# Fitting a minibinder to a DUF4412 protein

A site that mixes oily side chains with charged ones poses a chemical problem: a binder must cover the greasy parts without stranding a charge away from water. Our target, a DUF4412 domain-containing protein from Pseudoalteromonas, presents such a surface to a helical minibinder of 70 residues.

Target sequence: MLRNLFTIILFVLFSLCNSLHAKTLKLTYQVLHDDSPYGTGELWISAEATRFDLNIEAQHDMTEVVLFNDRTSSLYKHDSKQHYVLDDKSYKDRVKKQMNWKKSDDEFYQLLLQMEKQSGYPRFLDFEKQGNVFVAENEGEQLYIVTPVLGNQYSLTTDELKLIKHAVVKRKKMALAKMGLIDFLPLDILYMLSEKPQMMFSKYTNKMYALTFKLKSVERLNNAFFLDNLPKNYQTTKR

Starting binder: MKEEYEKAIDEFIEKAKKKKLKSFHKNALKYHLKKVERRYKKYKESGSDEDELIYLAFYAFFLLDFLDED

Here is the predicted structure of the unmutated complex.
């Protein structure tokens, strides 16, 4: 009992130290469409936010930003210069009003999670090992294929893997902000590995989009300056 | 309430069938449309599964937001 309490106290203190260091990871992906080179993806992860830049074709180029404390997500569509902001509270209020929702906020959130589980989103699917890969199916269709590797293949430390796990858990709690047609991003698939503390993936294929993401490199940055260069002249629509 | 929810589902199906998406979003929309149509057809066979109707209306409502975005 005292040993377990000491262990818990050490984990809490360790987590606080990591939060205070303003640590940022940058993951760079090669993107393939139908197995041909198509572009790049760049993922920034910190204790407070994630950002993903997809640079493939001008009409498909986008940036997603998720701010954990604000419980907001932003989608920048670069070809049309549109900025969509998904604020959990405002979105929930609008949807509840439209549905004439009479139950609790927790019940509303559970309905949203149920919808995600039934929609084929990767963070709620069971992945089965098939040889050297993990495969997820939904309603008889193979949707996602993941090639796992040990995190140390990218020189990721235990603390860095915990930072990634923290980010994906925070993003999962923001299910409303992630509804719609952006379920192909590799960040959501990272959640299937968050309960495997030593694992990452080297490759992720989303068969609905015929997109493959190959993790090419991991870089370490000292701060979250990756949010400073976001466009300010886009038309903003609050969702 | 039932009529309003069925209207939302019908609207999603109509808009999804007419919507011209960029090519790589097209297959994802087809997946969601196929799923909604299959479950809605099953719902209409009984006409009495109100929990399924509520779920389908909610799902269609979320997908309508993304159709209007694009």
């Amino acid at each position: 009992m005292l040993r377990n309490l000491f262990t818990i106290i050490l984990f809490v203190l360790f987590s606080l130290c990591n939060s205070l260091h303003a640590k940022t990871l940058k993951l760079t992906y090669q993107v393939l469409h139908d197995d041909s080179p198509y572009g790049t993806g760049e993922l920034w992860i910190s204790a407070e936010a994630t950002r993903f830049d997809l640079n493939i074709e001008a009409q498909h180029d986008m940036t997603e930003v998720v701010l954990f404390n604000d419980r907001t997500s932003s989608l920048y569509k670069h070809d049309s210069k549109q900025h969509y902001v998904l604020d959990d509270k405002s979105y929930k209020d609008r949807v509840k009003k439209q549905m004439n929702w009479k139950k609790s906020d927790d019940e509303f959130y559970q309905l949203l999670l149920q919808m995600e589980k039934q929609s084929g989103y990767p963070r709620f699917l069971d992945f089965e090992k098939q040889g050297n890969v993990f495969v997820a199916e939904n309603e008889g269709e193979q949707l996602y294929i993941v090639t796992p590797v040990l995190g140390n293949q990218y020189s990721l430390t235990t603390d860095e893997l915990k930072l990634i796990k923290h980010a994906v858990v925070k993003r999962k709690k923001m299910a409303l902000a992630k509804m719609g047609l952006i379920d192909f991003l590799p960040l959501d698939i990272l959640y299937m590995l968050s309960e495997k503390p030593q694992m990452m993936f080297s490759k992720y294929t989303n068969k609905m989009y015929a997109l493959t993401f190959k993790l090419k490199s991991v870089e370490r940055l000292n701060n979250a300056f990756f949010l400073d260069n976001l466009p300010k002249n886009y038309q903003t629509t609050k969702r | 309430m039932k009529e309003e929810y069925e209207k939302a589902i019908d609207e999603f199906i109509e808009k999804a069938k007419k919507k011209k998406l960029k090519s790589f979003h097209k297959n994802a929309l087809k997946y969601h449309l196929k799923k909604v149509e299959r479950r809605y057809k099953k719902y209409k066979e009984s006409g009495s599964d109100e929990d399924e109707l509520i779920y389908l209306a909610f799902y269609a409502f979320f997908l309508l937001d993304f159709l209007d975005e694009d």

All structures and binding effects here are computed predictions, not experimental findings. Each round makes substitutions in the current lead, the best binder so far, and is judged against it.

## Round 1

Q: What comes of tyrosine in place of Leu29, isoleucine in place of Tyr55 and tyrosine in place of Phe61?

A: The trio is expected to help and becomes the current lead. Ile55 keeps target Met115 and trades Gln118 for Leu111 and Gln114. Tyr61 adds hydrogen bonds to target Arg94 and Gln98, while Tyr29 makes no lasting contact. The credit cannot be divided.

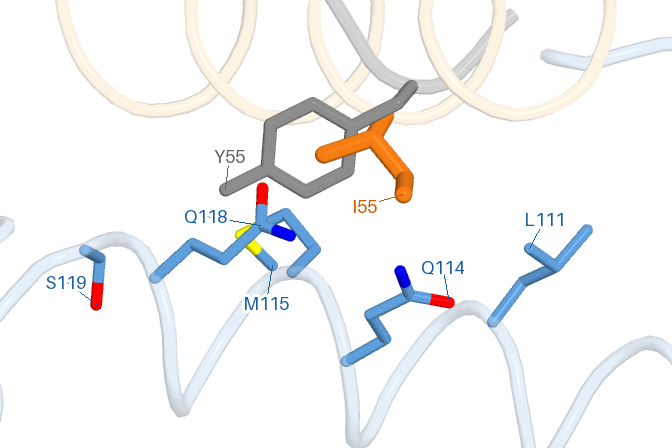
Isoleucine (orange) in place of Tyr55 (gray), with target Leu111, Gln114 and Met115 in blue. The close-ups each come from a single predicted structure, whose polar contacts are dashed; some don't hold up in repeat predictions, and the text doesn't count them.

## Round 2

Q: What does glutamate in place of Lys18 do?

A: Predicted binding is essentially unchanged, so the current lead stays. Neither side chain at this first-helix position holds the target.

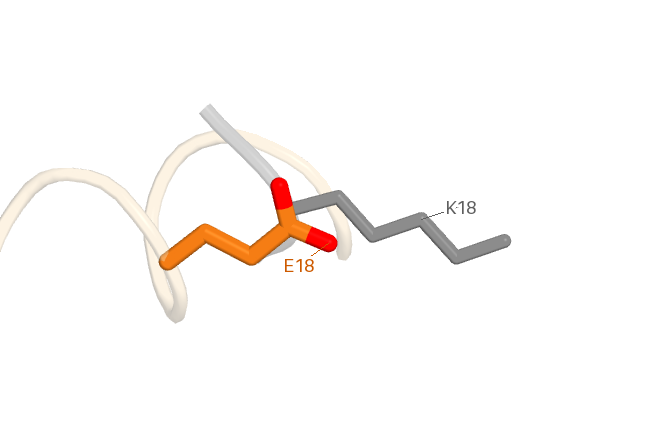
Glutamate in place of Lys18, with no target residue near enough to draw.

## Round 3

Q: How about leucine in place of Glu4, glutamate in place of Phe24 and glutamate in place of Ile54?

A: This design is predicted to bind more tightly and is carried forward. Leu4 gains contact with target Met99. Glu54 stays against target Trp101 and exchanges Leu111 for a salt bridge to Lys103. These gains may outweigh the loss of Phe24's packing against target Ile56, His60, Tyr209 and Leu211.

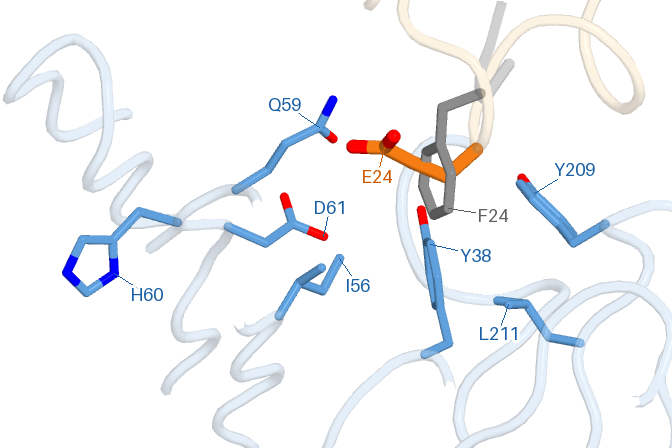
Glutamate in place of Phe24, near target Tyr38, Ile56 and Tyr209.

## Round 4

Q: What follows from serine in place of Asn27, proline in place of Tyr61 and isoleucine in place of Glu69?

A: The set is expected to hurt badly, and no reliable complex emerges. Proline is a plausible culprit, since it can disrupt the third helix where Tyr61 meets target Val95, Gln98 and Met99.

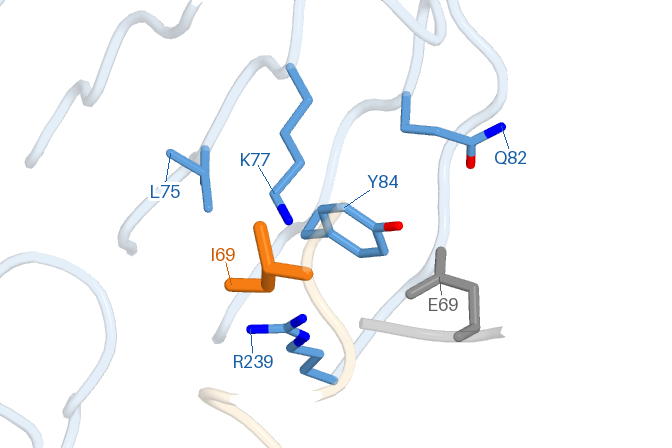
Isoleucine in place of Glu69, overlaid on the earlier pose near target Lys77 and Tyr84.

## Round 5

Q: How does tryptophan in place of Phe66 fare?

A: It is superior by the score and joins the current lead. The larger ring lies against target Tyr209, where phenylalanine meets Met179 and Arg239. It may fill this space better, though contacts elsewhere also shift.

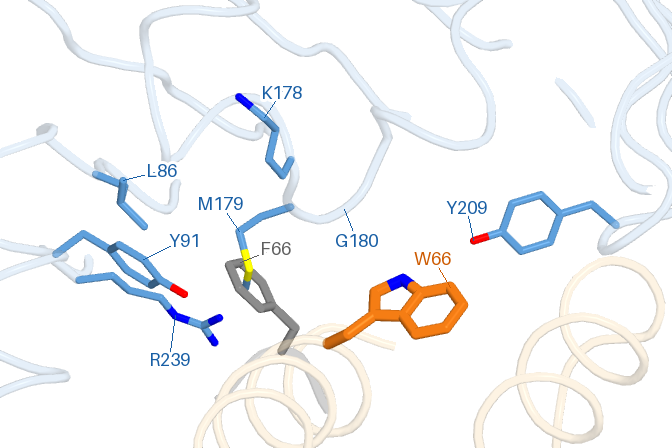
Tryptophan in place of Phe66, among target Met179, Tyr209 and Arg239.

## Round 6

Q: What about tyrosine in place of Ala28, methionine in place of Tyr59 and histidine in place of Tyr61?

A: The variant is predicted to bind far more weakly, and its placement is uncertain. Ala28 sits close enough to target Met208 for their backbones to hydrogen-bond, so tyrosine may crowd it. The other substitutions could disturb packing on target Met115 and Gln98.

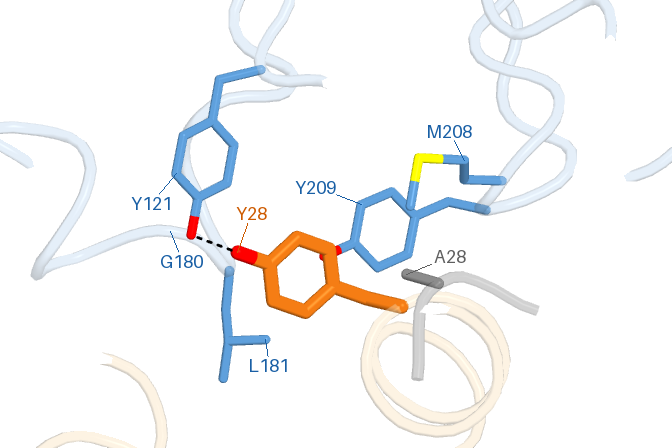
Tyrosine in place of Ala28, beside target Met208 and Tyr209.

## Round 7

Q: And serine in place of Ala28, aspartate in place of Phe62 and leucine in place of Asp68?

A: The result is far inferior by the score, with no dependable binding geometry. Phe62 normally rests on target Met115, Lys178 and Met179, and burying a carboxylate between methionines is probably costly.

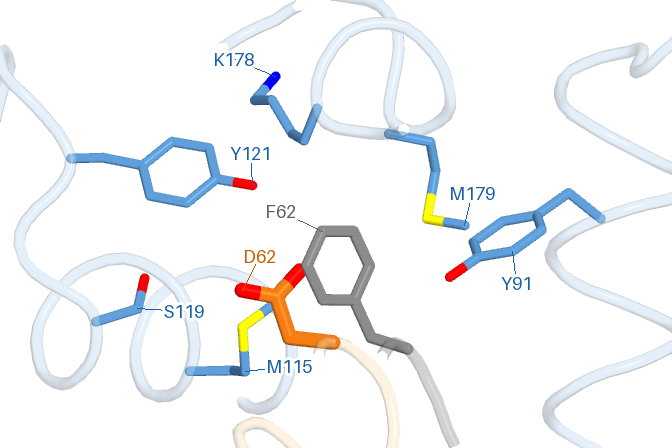
Aspartate in place of Phe62, overlaid on the earlier pose near target Met115 and Met179.

## Round 8

Q: What happens with arginine in place of Glu24, isoleucine in place of Ala28 and arginine in place of Lys35?

A: Expected binding holds level, and nothing is kept. Arg24 swaps hydrogen bonds to target Tyr38 and His60 for a salt bridge to Asp61. Ile28 preserves the backbone bond to target Met208, and Arg35 the pairing with target Glu139.

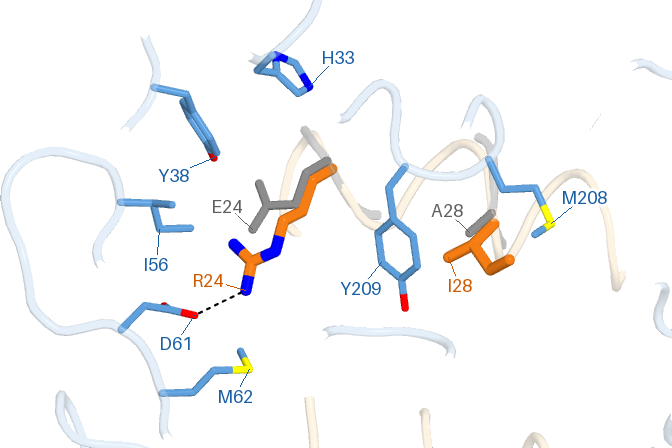
Arginine in place of Glu24 and isoleucine in place of Ala28, near target Asp61 and Met208.

## Round 9

Q: How do lysine in place of Leu4, arginine in place of Phe58 and isoleucine in place of Phe62 fare?

A: Together they are expected to hurt severely, and the binder cannot be placed reliably. Phe58 occupies a hydrophobic pocket that includes target Val95, Met99, Phe108 and Leu112. Arginine likely suits it poorly, although all three substitutions alter nonpolar contacts.

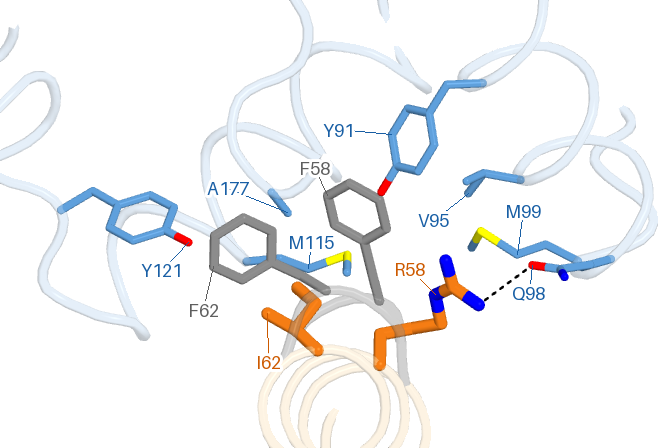
Arginine in place of Phe58 and isoleucine in place of Phe62, near target Val95, Met99 and Met115.

## Round 10

Q: What of alanine in place of Phe58, lysine in place of Asp65 and aspartate in place of Glu69?

A: Predicted binding barely moves, and the current lead stands. Ala58 retains only target Met99 and Leu111, Lys65 loses the salt bridge to target Arg94, and Asp69 still pairs with target Arg239. The contacts do not explain why these losses cost so little.

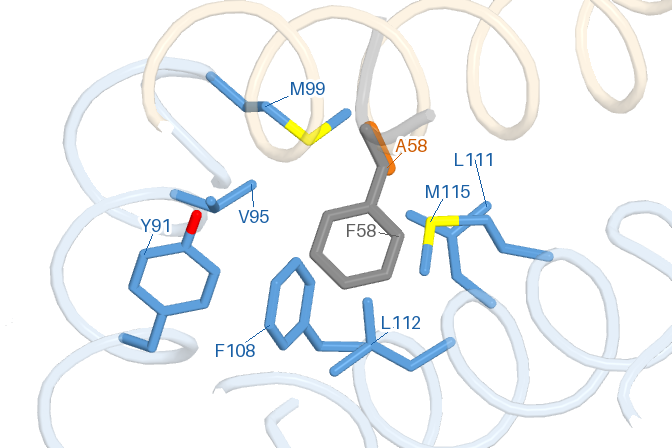
Alanine in place of Phe58, facing target Met99, Phe108 and Leu111.

## Round 11

Q: What results from methionine in place of Leu4, phenylalanine in place of Tyr61 and lysine in place of Glu69?

A: This binder is predicted to bind more weakly. Met4 still touches target Met99, but Phe61 drops the hydrogen bond to target Gln98's backbone, and Lys69 turns a salt bridge with target Arg239 into likely repulsion. Either loss could matter.

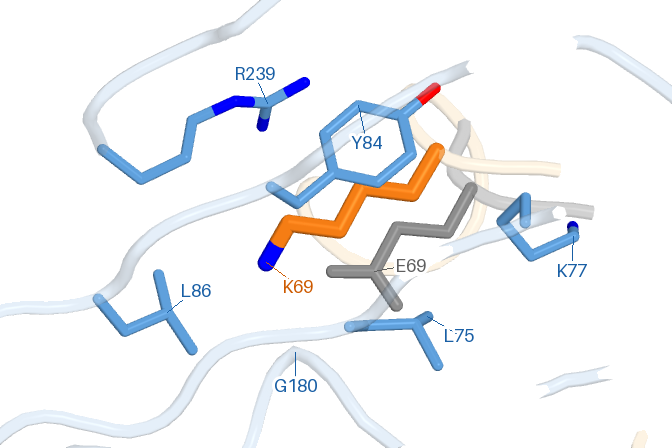
Lysine in place of Glu69, near target Tyr84 and Arg239.

## Round 12

Q: What is the effect of threonine in place of Asn27?

A: It is expected to hurt. Asparagine only grazes target Lys207, Met208 and Ala210, and threonine only Met208. The cause may be indirect: threonine's branching suits helices poorly, and binder Trp66 loses touch with target Tyr209.

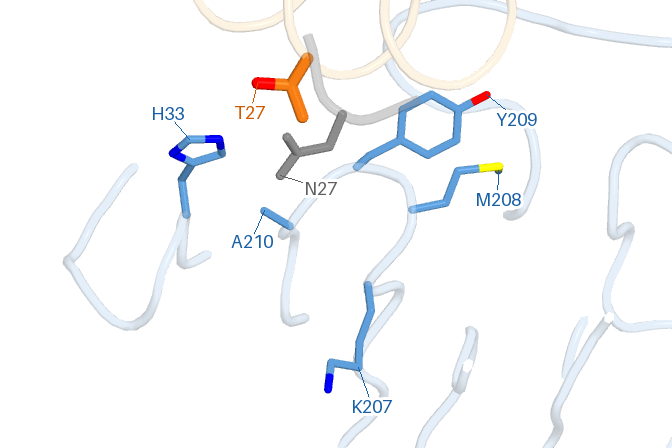
Threonine in place of Asn27, beside target Lys207, Met208 and Ala210.

## Round 13

Q: How about serine in place of Glu24, glutamine in place of Glu54 and glutamine in place of Tyr61?

A: By the score this is far inferior, and its bound arrangement is unresolved. The replaced residues engage target Tyr38, Lys103 and Gln98 respectively, so weakening several footholds at once may be too much.

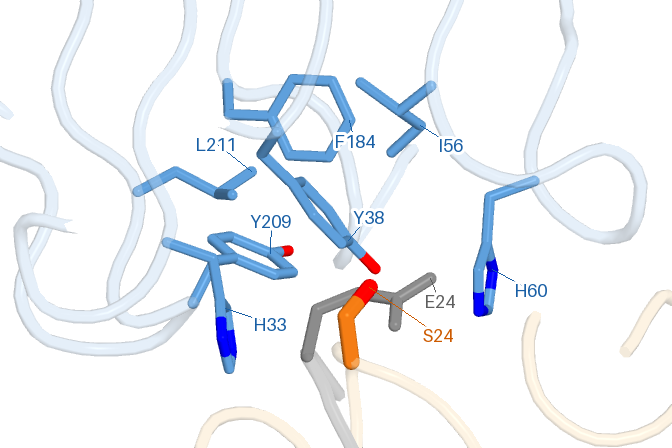
Serine in place of Glu24, near target Tyr38 and His60.

## Round 14

Q: What do arginine in place of Lys34 and isoleucine in place of Glu69 do?

A: The pair is expected to help and enters the current lead. Arg34 maintains the salt bridge to target Glu141. Ile69 gives up its charge pairing and nestles against target Lys77, Tyr84 and Arg239, whose ring and carbon chains plausibly suit it. This suggests that round 4 suffers from its other substitutions.

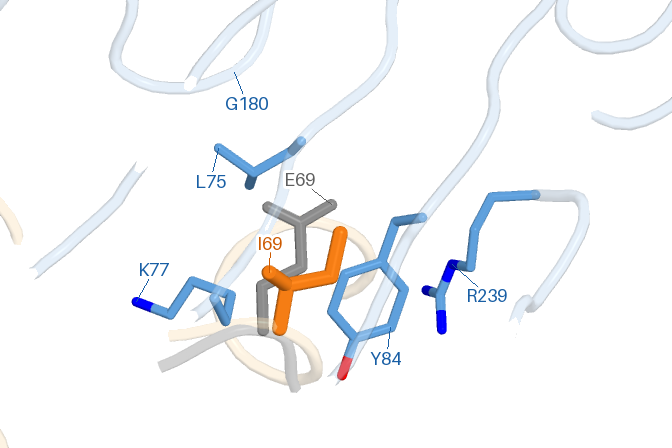
Isoleucine in place of Glu69, among target Lys77, Tyr84 and Arg239.

## Round 15

Q: What comes of lysine in place of Glu24 and alanine in place of Phe58?

A: The prediction is about even, so neither is adopted. Lys24 exchanges a hydrogen bond to target Tyr38 for a salt bridge to Asp61, relieving a clash of negative charges. That may offset Ala58's reduced packing.

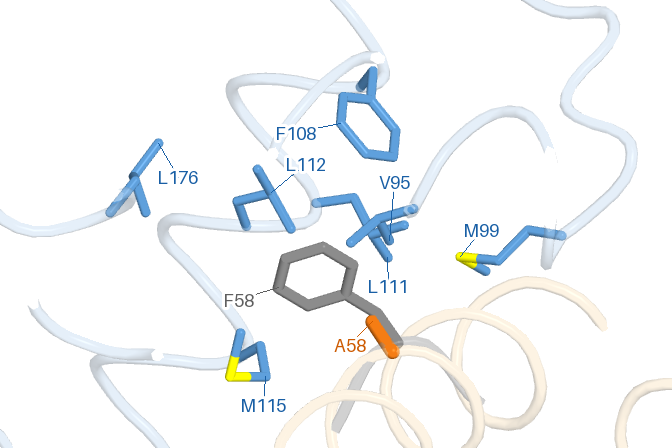
Alanine in place of Phe58, with target Met99, Leu111 and Met115.

## Round 16

Q: What if lysine in place of Glu24 and alanine in place of Phe58 come with lysine in place of Asp65?

A: This version is predicted to bind more weakly. Only Lys65 distinguishes it from round 15, pointing to the lost salt bridges with target Arg94 and Arg239 and the hydrogen bond to Tyr91. Round 10 tolerates Lys65, perhaps because Asp69 there still pairs with target Arg239.

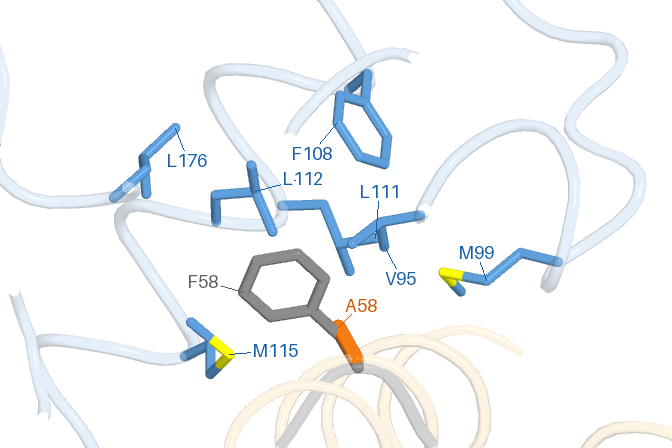
Alanine in place of Phe58, near target Val95, Met99 and Leu111.

## Round 17

Q: How do aspartate in place of Leu4 and glutamine in place of Glu54 fare?

A: They are inferior by the score. Asp4 lets go of target Met99, while Gln54 loses the salt bridge to target Lys103 and merely brushes Trp101. Both undo contacts gained in round 3.

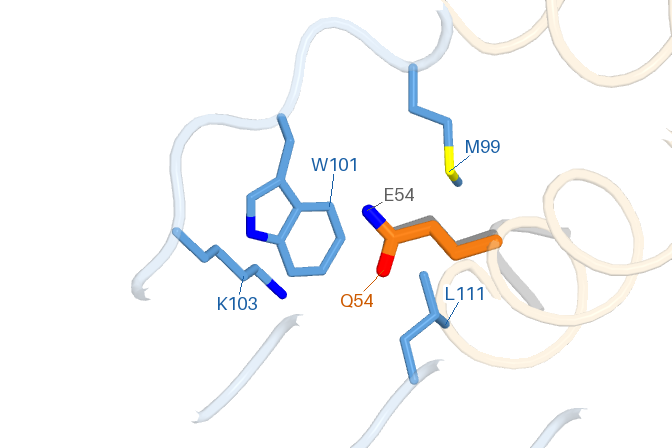
Glutamine in place of Glu54, beside target Trp101 and Lys103.

## What this target wants

The best design comes from round 14 and also carries the substitutions of rounds 1, 3 and 5. It is predicted to bind far more tightly than the start, with a confidently modelled interface.

Final binder: MKELYEKAIDEFIEKAKKKKLKSEHKNAYKYHLRKVERRYKKYKESGSDEDELEILAFYAYFLLDWLDID

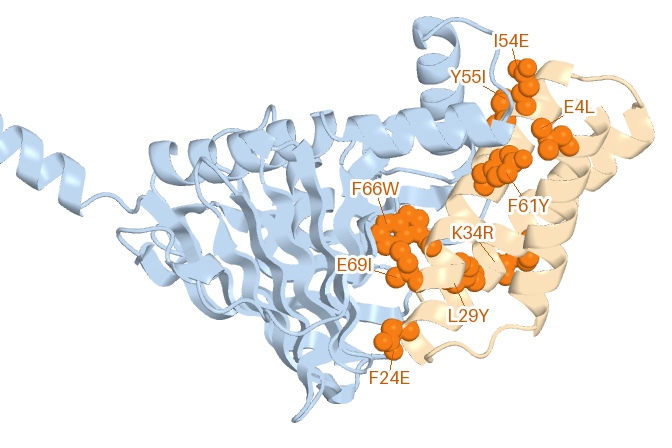
The final complex, with the target pale blue, the binder pale orange and substituted side chains as orange spheres.

The predictions favor a nonpolar core, with binder Leu4, Ile55, Phe58, Tyr61 and Phe62 covering the target's Met99 and Met115 region. Tryptophan at binder position 66, finally resting on target Leu75, Met179 and Gly180, is the only gain traced to a single substitution. Ile69 adds packing on target Tyr84.

Around that core they favor complementary charges: binder Glu54 for target Lys103, binder Asp65 for target Arg94 and Arg239, and positive residues at binder positions 34, 35, 38 and 39 for target Glu139 and Glu141. In the combinations tried, binder position 24 accepts either charge, 28 accepts isoleucine and 58 can shrink to alanine.

The predictions disfavor threonine at binder position 27, and lysine at 65 in the final design. With less certainty, because the substitutions come in groups, they also argue against charges at 58 or 62, a bulky ring at 28, lysine at 69 and giving up Tyr61.